Student: What is the target?

Tutor: It is an archaeal nucleoside 2-deoxyribosyltransferase, possibly just one domain of the protein. The site is a largely hydrophobic surface of helices and loops, edged with polar residues.

Student: The target sequence is MGKIRKIYVAGPLCTEENRKFLEKIDKICKEFGFDTFLPHKDAGLYKELKDIDRISKRDVEELYICDAMIGVLNGICVGAGTAWEMGYAQALGKKVVGLKTDRKINESISDISAVIAGAVKIVESIDELKKELEQLKEVMD

The starting binder, a minibinder of 69 residues, is DKEAVERMKLFSYSAIEILMKEFGDNPSVQSDLQQLWDAVDAAKSLEELAEIFALMNQLAAQAEEEANQ

Folding the sequences together gives this model.
């Protein structure tokens, strides 16, 4: 049975509010019964250059292992790391869901967002995200 | 496969463009980002693109540190 079991949760990490929002999304995924990978909690934040290489490789390994990805797109623009991670998950054939709750997508489009918007389903509320999680929970081979 | 690699390159270029907008006023960073762009062009596998991800993160961290000095 090819159930979706583990979700990679990505998004902006610059502020405490960013990190807390990701932790909220992570908690919601766990409440639906999924395992998760949350980079700043599970791999950590780097403090030295040697940590960056190790953490980056850990993130790539977890993206490969995870069955799906949620990418938080809140903010003025998508973070470079989140954009890369969505591309990798999408290239691996994983299910990728974008979540943008701060502004409507049609009011916050940029050239960089066009690549993501064209390739990734984006939901605009936590309620919509929960509907996606319910569908992922029911995925059969 | 080859199509998956090409799709990943589009996202890789987008990630580099994000960093160019954020840090491109620094000529050293802009030069490093161009080198990273060229590495994406030359990549032939998802594994090579994953190595580029680590390099991208190192460059971003260095650029942020320089901007905050």
């Amino acid at each position: 049975m090819g159930k979706i079991r583990k979700i990679y949760v990505a998004g902006p990490l610059c502020t405490e509010e960013n990190r807390k929002f990701l932790e909220k999304i992570d908690k919601i995924c766990k409440e639906f019964g999924f395992d998760t990978f949350l980079p700043h909690k599970d791999a950590g934040l780097y403090k030295e250059l040697k940590d960056i290489d190790r953490i980056s490789k850990r993130d790539v390994e977890e993206l490969y292992i995870c069955d799906a990805m949620i990418g938080v797109l809140n903010g003025i623009c998508v973070g470079a790391g989140t954009a890369w991670e969505m591309g990798y998950a999408q290239a691996l054939g994983k299910k990728v869901v974008g979540l943008k709750t701060d502004r409507k997508i049609n009011e916050s489009i940029s050239d960089i967002s066009a690549v993501i918007a064209g390739a990734v389903k984006i939901v605009e509320s936590i309620d919509e995200l929960k509907k996606e999680l319910e569908q992922l929970k029911e995925v059969m081979d | 496969d080859k199509e998956a690699v090409e799709r990943m390159k589009l996202f890789s270029y987008s990630a580099i463009e994000i960093l160019m907008k954020e840090f491109g006023d620094n000529p050293s960073v802009q030069s490093d980002l161009q080198q990273l762009w060229d590495a994406v062009d030359a990549a032939k596998s998802l594994e090579e693109l994953a190595e580029i991800f680590a390099l991208m993160n190192q460059l971003a961290a260095q650029a942020e540190e320089e901007a905050n000095q």

How do they meet?

Tutor: The binder's first helix lies across target residues including Ala80, Trp84 and Val115, while its third runs past the target's Ile52, Ser56 and Val60. Every structure and outcome here is a computed estimate, not a measurement. Each candidate carries mutations in the binder and is compared with the working design, the best so far.

Student: Is A15I a gain, a loss or neutral for binding?

Tutor: A large predicted loss. The binder's Ala15 rests against the target's Ala80, and with isoleucine there, no reliable bound arrangement emerges. The space probably fits a methyl group but not a bulky branched chain.

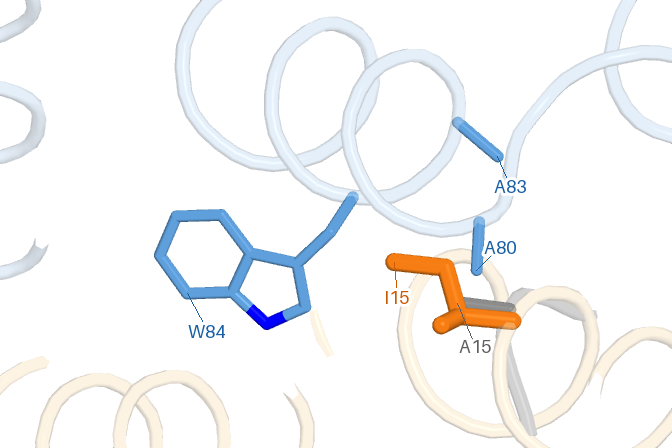
A15I, overlaid on the earlier design's pose near target Ala80, Ala83 and Trp84, with the old side chain gray, the new one orange and target residues blue. Here and below, any dashes link polar atoms that lie close in one sampled model; only those that persist from model to model count as bonds in the text.

Student: Is binding lost with F11M and Q58R?

Tutor: No, it is predicted to be preserved, and the working design stays. Binder Met11 keeps the phenylalanine's contacts with target Met86, Gly87, Val115 and Ile116, but misses Ala119 and Val120. Binder position 58 trades contact with target Ile52 for a salt bridge to target Asp53. The mutations may offset each other, or both may matter little.

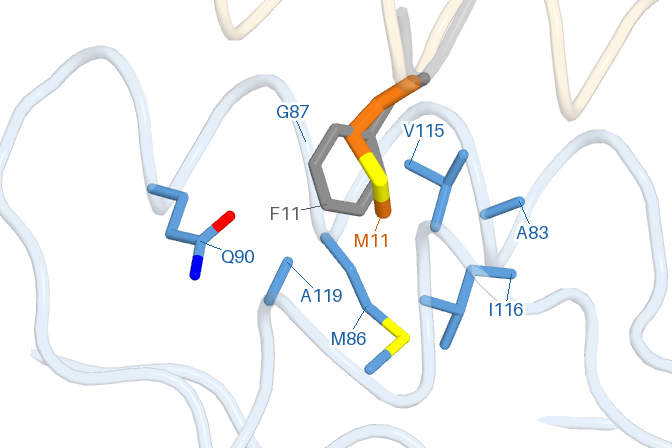
F11M, with target Met86, Gly87, Val115, Ile116 and Ala119.

Student: Is it true that S14V would leave binding unaffected?

Tutor: No, predicted binding rises. The binder's Ser14 only grazes target Ile112 and Val115, whereas valine settles against the target's Ser113 and Val115. Covering a nonpolar surface with methyl groups in place of a hydroxyl likely helps. Binder Arg7 also gains a hydrogen bond to target Gln90. This becomes the working design.

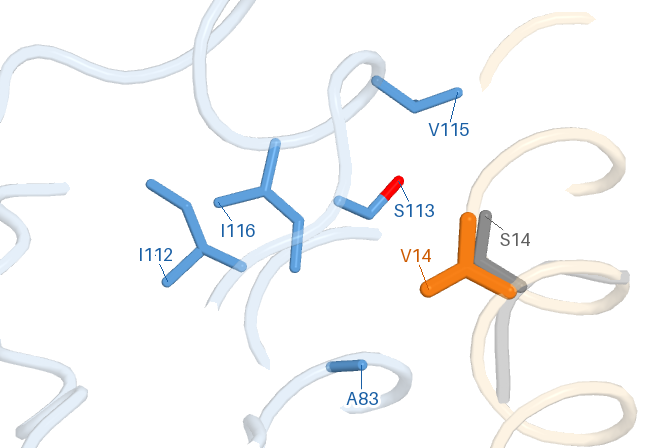
S14V, with target Ile112, Ser113 and Val115.

Student: Does F11M with S12L bind more tightly or more loosely than that?

Tutor: Far more loosely, by prediction. Binder Phe11 spans a broad hydrophobic patch and Ser12 just reaches target Trp84, but the candidate has no dependable docked position. Since F11M is tolerated alongside Q58R, I suspect leucine crowds the tryptophan, though S12L is not examined alone.

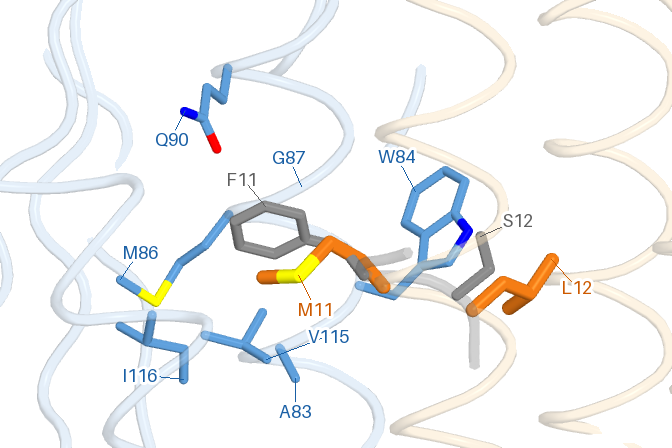
F11M and S12L, with target Trp84, Met86, Gly87 and Val115.

Student: Determine whether binding rises after R7N and V14S.

Tutor: No, it is expected to fall. Binder Asn7, much shorter than arginine, loses the hydrogen bond to target Gln90, and Ser14 gives up the valine's contacts with target Ser113 and Val115. A new hydrogen bond from binder Ser12 to target Trp84 apparently cannot compensate. This fits the earlier benefit of valine, although either mutation could contribute.

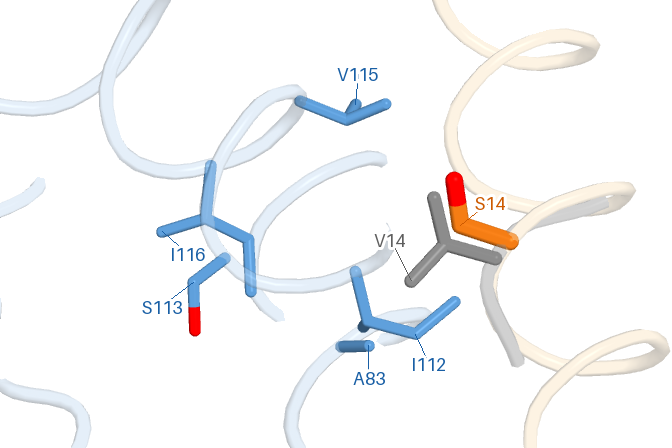
V14S, with target Ile112, Ser113 and Val115.

Student: Would you expect A50F to loosen the binder's hold?

Tutor: Yes, the modelled hold loosens greatly. The binder's Ala50 sits against target Val60 and Trp84. Phenylalanine keeps both and adds target Lys57, but binder Phe53 loses target Ser56 and Glu85, and the bond from binder Arg7 to target Gln90 disappears. The ring probably wedges the helix away from the surface.

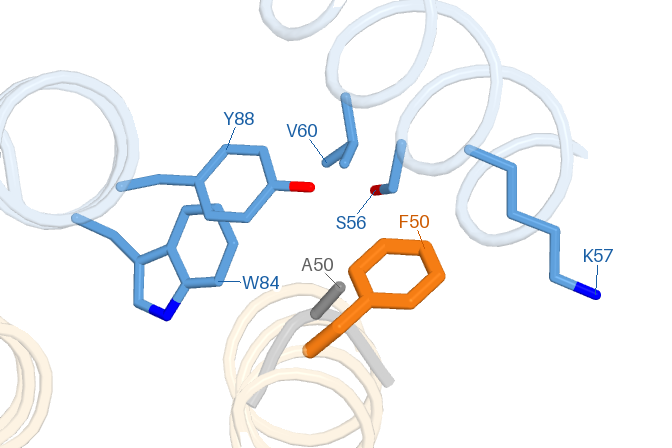
A50F, with target Lys57, Val60 and Trp84.

Student: How would you label L10I with F53Y: gain, loss or neutral?

Tutor: Neutral in the predictions, so neither is kept. Binder position 10 only brushes target Val115 with either side chain. Binder Tyr53 retains the ring's contacts and adds hydrogen bonds to target Asp59 and Glu85. However, the first helix loses contacts through binder Arg7, Phe11 and Val14, which may cancel any benefit.

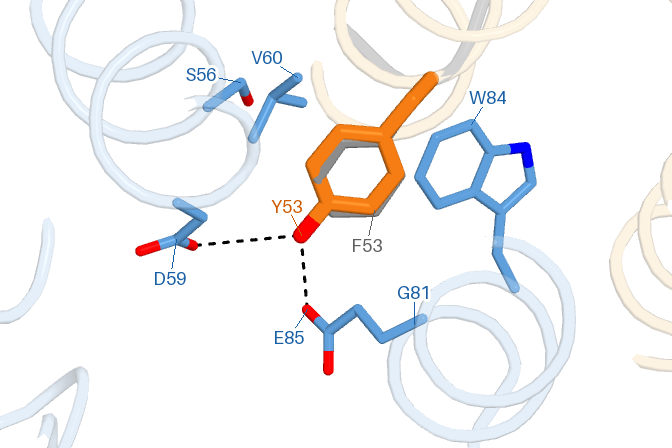
F53Y, with target Ser56, Asp59, Trp84 and Glu85.

Student: Is binding lost with L49V?

Tutor: Yes, predicted binding declines. Leucine and valine at binder position 49 both merely skim target Trp84, while binder Ala50 shifts from target Val60 to Tyr88. The direct contacts explain little. Valine is shorter and less suited to helices, so it may support the binder's fold less well.

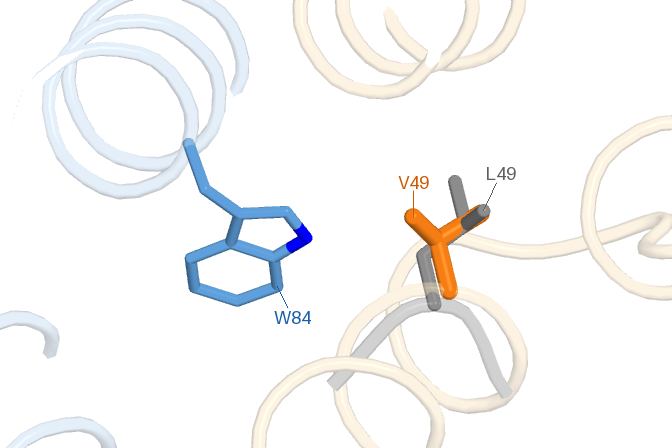
L49V, with target Trp84.

Student: Is it true that A15T would make no difference?

Tutor: No, computed binding drops. Binder Thr15 keeps target Ala80, and adds contact with target Trp84 and a hydrogen bond to its backbone. Yet binder Phe53 loses target Ser56 and Glu85, and binder Met56 loses target Ala80. Like isoleucine, threonine branches close to the backbone and seems too bulky here, even with a new bond.

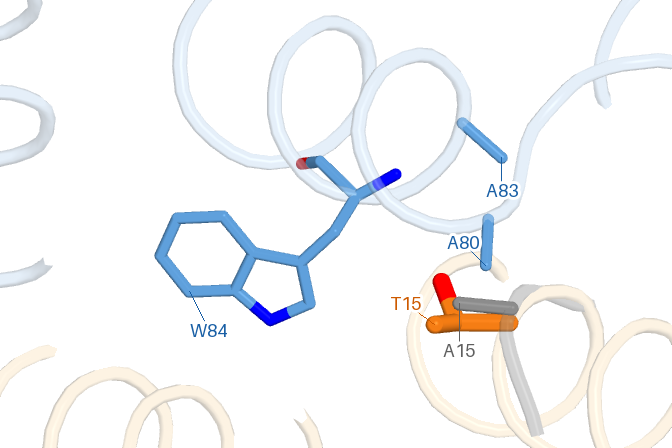
A15T, with target Ala80, Ala83 and Trp84.

Student: Does L10M with F53Y bind more tightly or more loosely than the working design?

Tutor: Neither; it is predicted to bind about as well. Binder Met10 makes firmer contact with target Val115 than leucine does, and binder Tyr53 again bonds to target Asp59 and Glu85. These additions bring no clear advantage, so the working design stands.

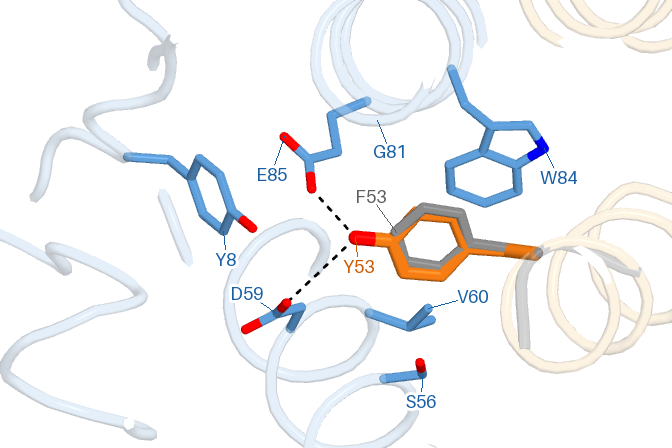
F53Y, with target Asp59, Val60, Trp84 and Glu85.

Student: Determine whether binding rises after F53Y alone.

Tutor: No, the prediction stays flat, and phenylalanine remains. Either ring at binder position 53 lies against target Ser56, Val60, Trp84 and Glu85. Tyrosine adds a hydrogen bond to that glutamate, and binder Ser12 gains one to the tryptophan. Burying a hydroxyl costs it its bonds to water, which may explain why the exchange comes out even.

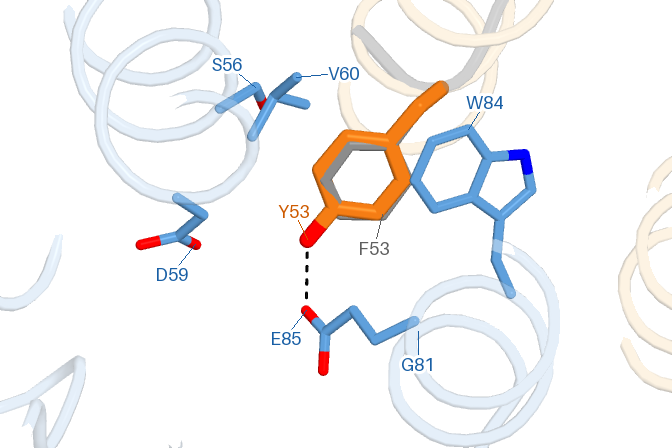
F53Y, with target Ser56, Val60, Trp84 and Glu85.

Student: Would you expect A4T and L46I to loosen the hold?

Tutor: Yes, the prediction is a much looser hold. Binder Thr4 touches target Ala91 as alanine does, while binder position 46 moves from that residue to target Tyr88. Binder Arg7, Met8 and Ala50 lose target Gln90, Gly87 and Val60, respectively. Both new side chains branch near the backbone and may unsettle this end of the helices, but their effects cannot be separated.

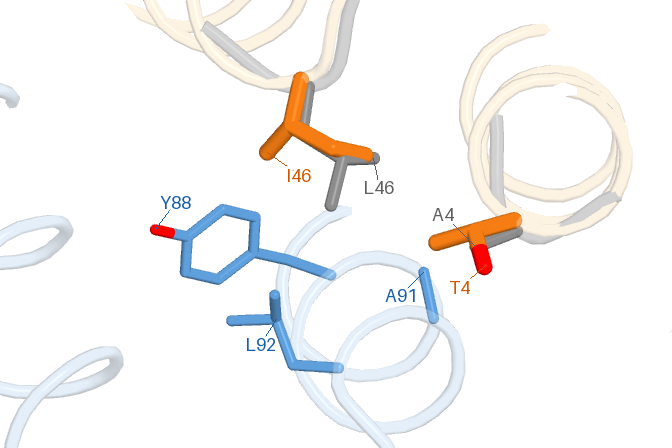
L46I and A4T, with target Tyr88, Ala91 and Leu92.

Student: Is L46F with L49A a gain, a loss or neutral?

Tutor: A predicted loss. Binder Phe46 extends the leucine's contact with target Ala91 to Tyr88 and Leu92, and binder Ala49 remains marginal to target Trp84. Binder Arg7 loses its bond to target Gln90. Shrinking Leu49 may weaken the binder's core, as suggested for L49V, though the new ring could also be responsible.

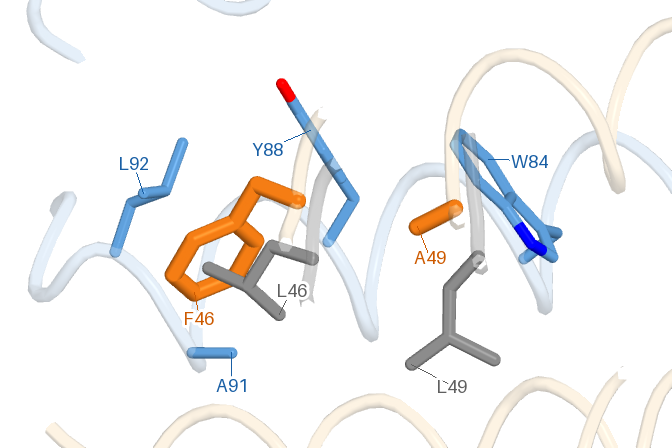
L46F and L49A, with target Trp84, Tyr88, Ala91 and Leu92.

Student: Is binding lost with M56N?

Tutor: Yes, predicted binding declines sharply. The binder's Met56 presses against target Ala80, which asparagine hardly reaches. A short polar amide probably leaves this nonpolar spot poorly covered, with no hydrogen bond to the target in return.

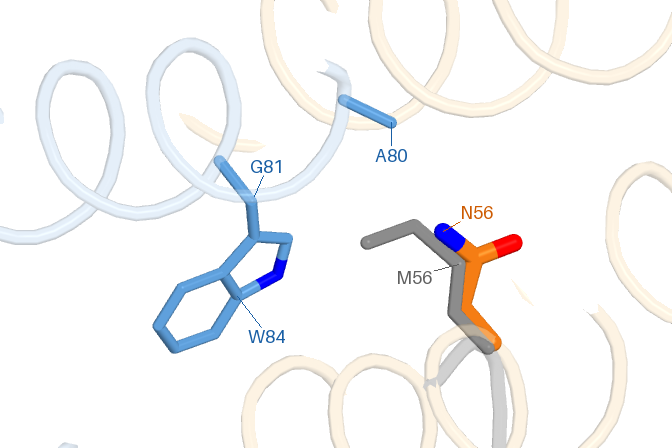
M56N, with target Ala80, Gly81 and Trp84.

Student: Is it true that F53L and N57H would leave binding unaffected?

Tutor: No, a steep drop is predicted. Binder Leu53 keeps target Trp84 but loses the ring's contacts with Ser56, Val60 and Glu85. Binder His57 lacks the asparagine's hydrogen bond to target Ser56 and makes only glancing contacts. Binder Arg7 also lets go of target Gln90. Both mutations remove interactions, so neither can take all the blame.

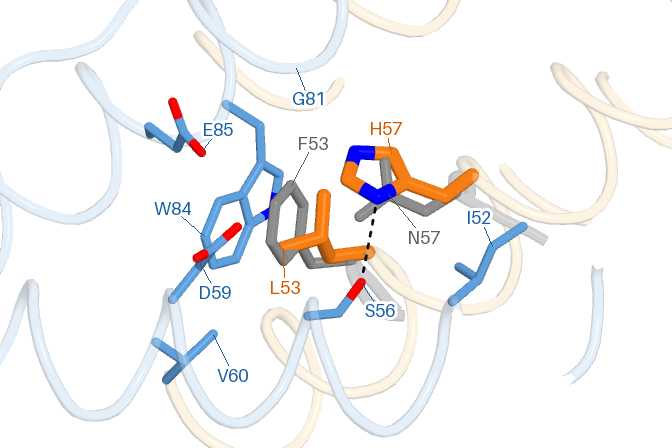
F53L and N57H, with target Ser56, Val60, Trp84 and Glu85.

Student: Does A50L with A54G bind more tightly or more loosely?

Tutor: More loosely, according to the predictions. Binder Leu50 adds target Tyr88 to the alanine's contacts, but binder Phe53 loses target Ser56 and Glu85, just as with A50F. Binder Gly54 gives up slight contacts with target Ile52, Asp53 and Ser56. Crowding at position 50 is plausible, and glycine may also destabilize the helix.

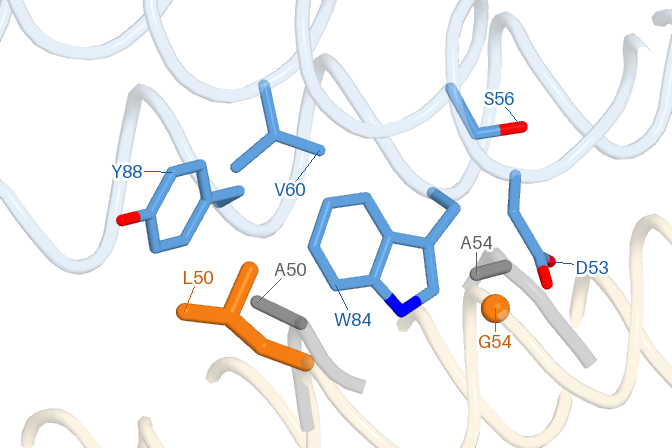
A50L and A54G, with target Asp53, Ser56, Val60, Trp84 and Tyr88.

Student: Determine whether binding rises after M8L and Q58Y.

Tutor: Yes, it is predicted to rise, and both mutations join the working design. Binder Leu8 keeps the methionine's contacts with target Trp84, Gly87 and Tyr88, while Tyr58 meets target Leu49 instead of Ile52. Binder Leu10 gains target Val115, and binder Ser12 bonds to target Trp84, although binder Phe11, Val14 and Leu46 each lose a partner. Leucine's lower flexibility or tyrosine's broad ring might help, but neither mutation is isolated.

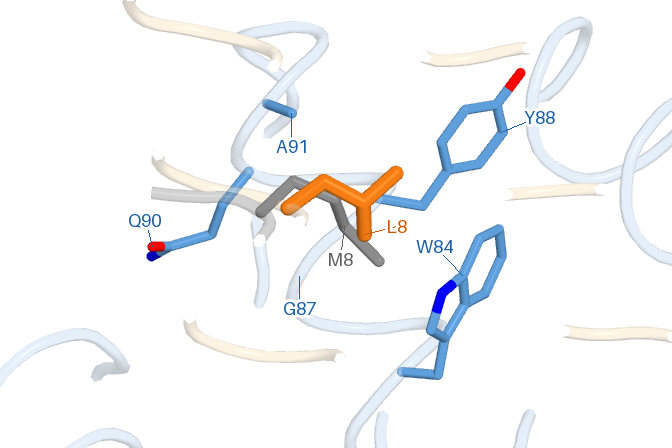
M8L, with target Trp84, Gly87 and Tyr88.

Student: Which design is best overall?

Tutor: The one carrying M8L, S14V and Q58Y. It is predicted to bind far better than the start, with a confidently modelled interface. Its sequence is DKEAVERLKLFSYVAIEILMKEFGDNPSVQSDLQQLWDAVDAAKSLEELAEIFALMNYLAAQAEEEANQ

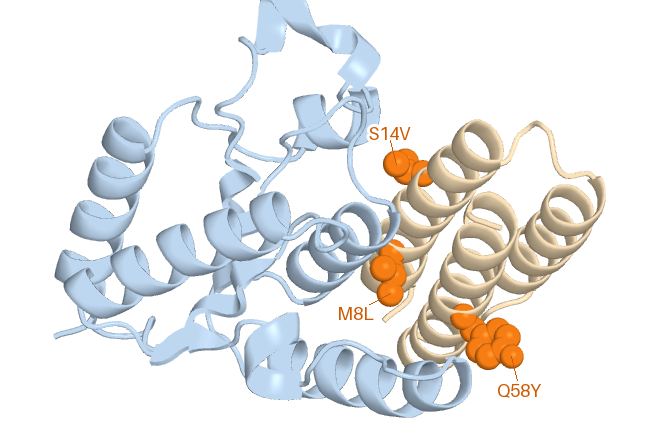
The final complex, with the target pale blue, the binder pale orange and side chains that differ from the start as orange spheres.

Student: So what does this target want from a binder?

Tutor: The predictions favor close hydrophobic coverage. On the binder's first helix, that means Val14 against target Val115, with Leu8 by target Trp84 and Tyr88, and Phe11 across target Met86 and Ile116. On the third, they favor an aromatic ring at 53 over target Val60 and Trp84, and nonpolar Met56 against target Ala80. The best design also has Tyr58 beside target Leu49, and hydrogen bonds from binder Arg7, Ser12 and Asn57 to target Gln90, Trp84 and Ser56, respectively.

They also favor keeping alanine at binder positions 15 and 50 and leucine at 49 and, less certainly, a small residue at 12 and the original residues at 4 and 46. Avoid bulk where the helices lie close to the target, a short polar side chain at 56, and adding contacts that displace those already there.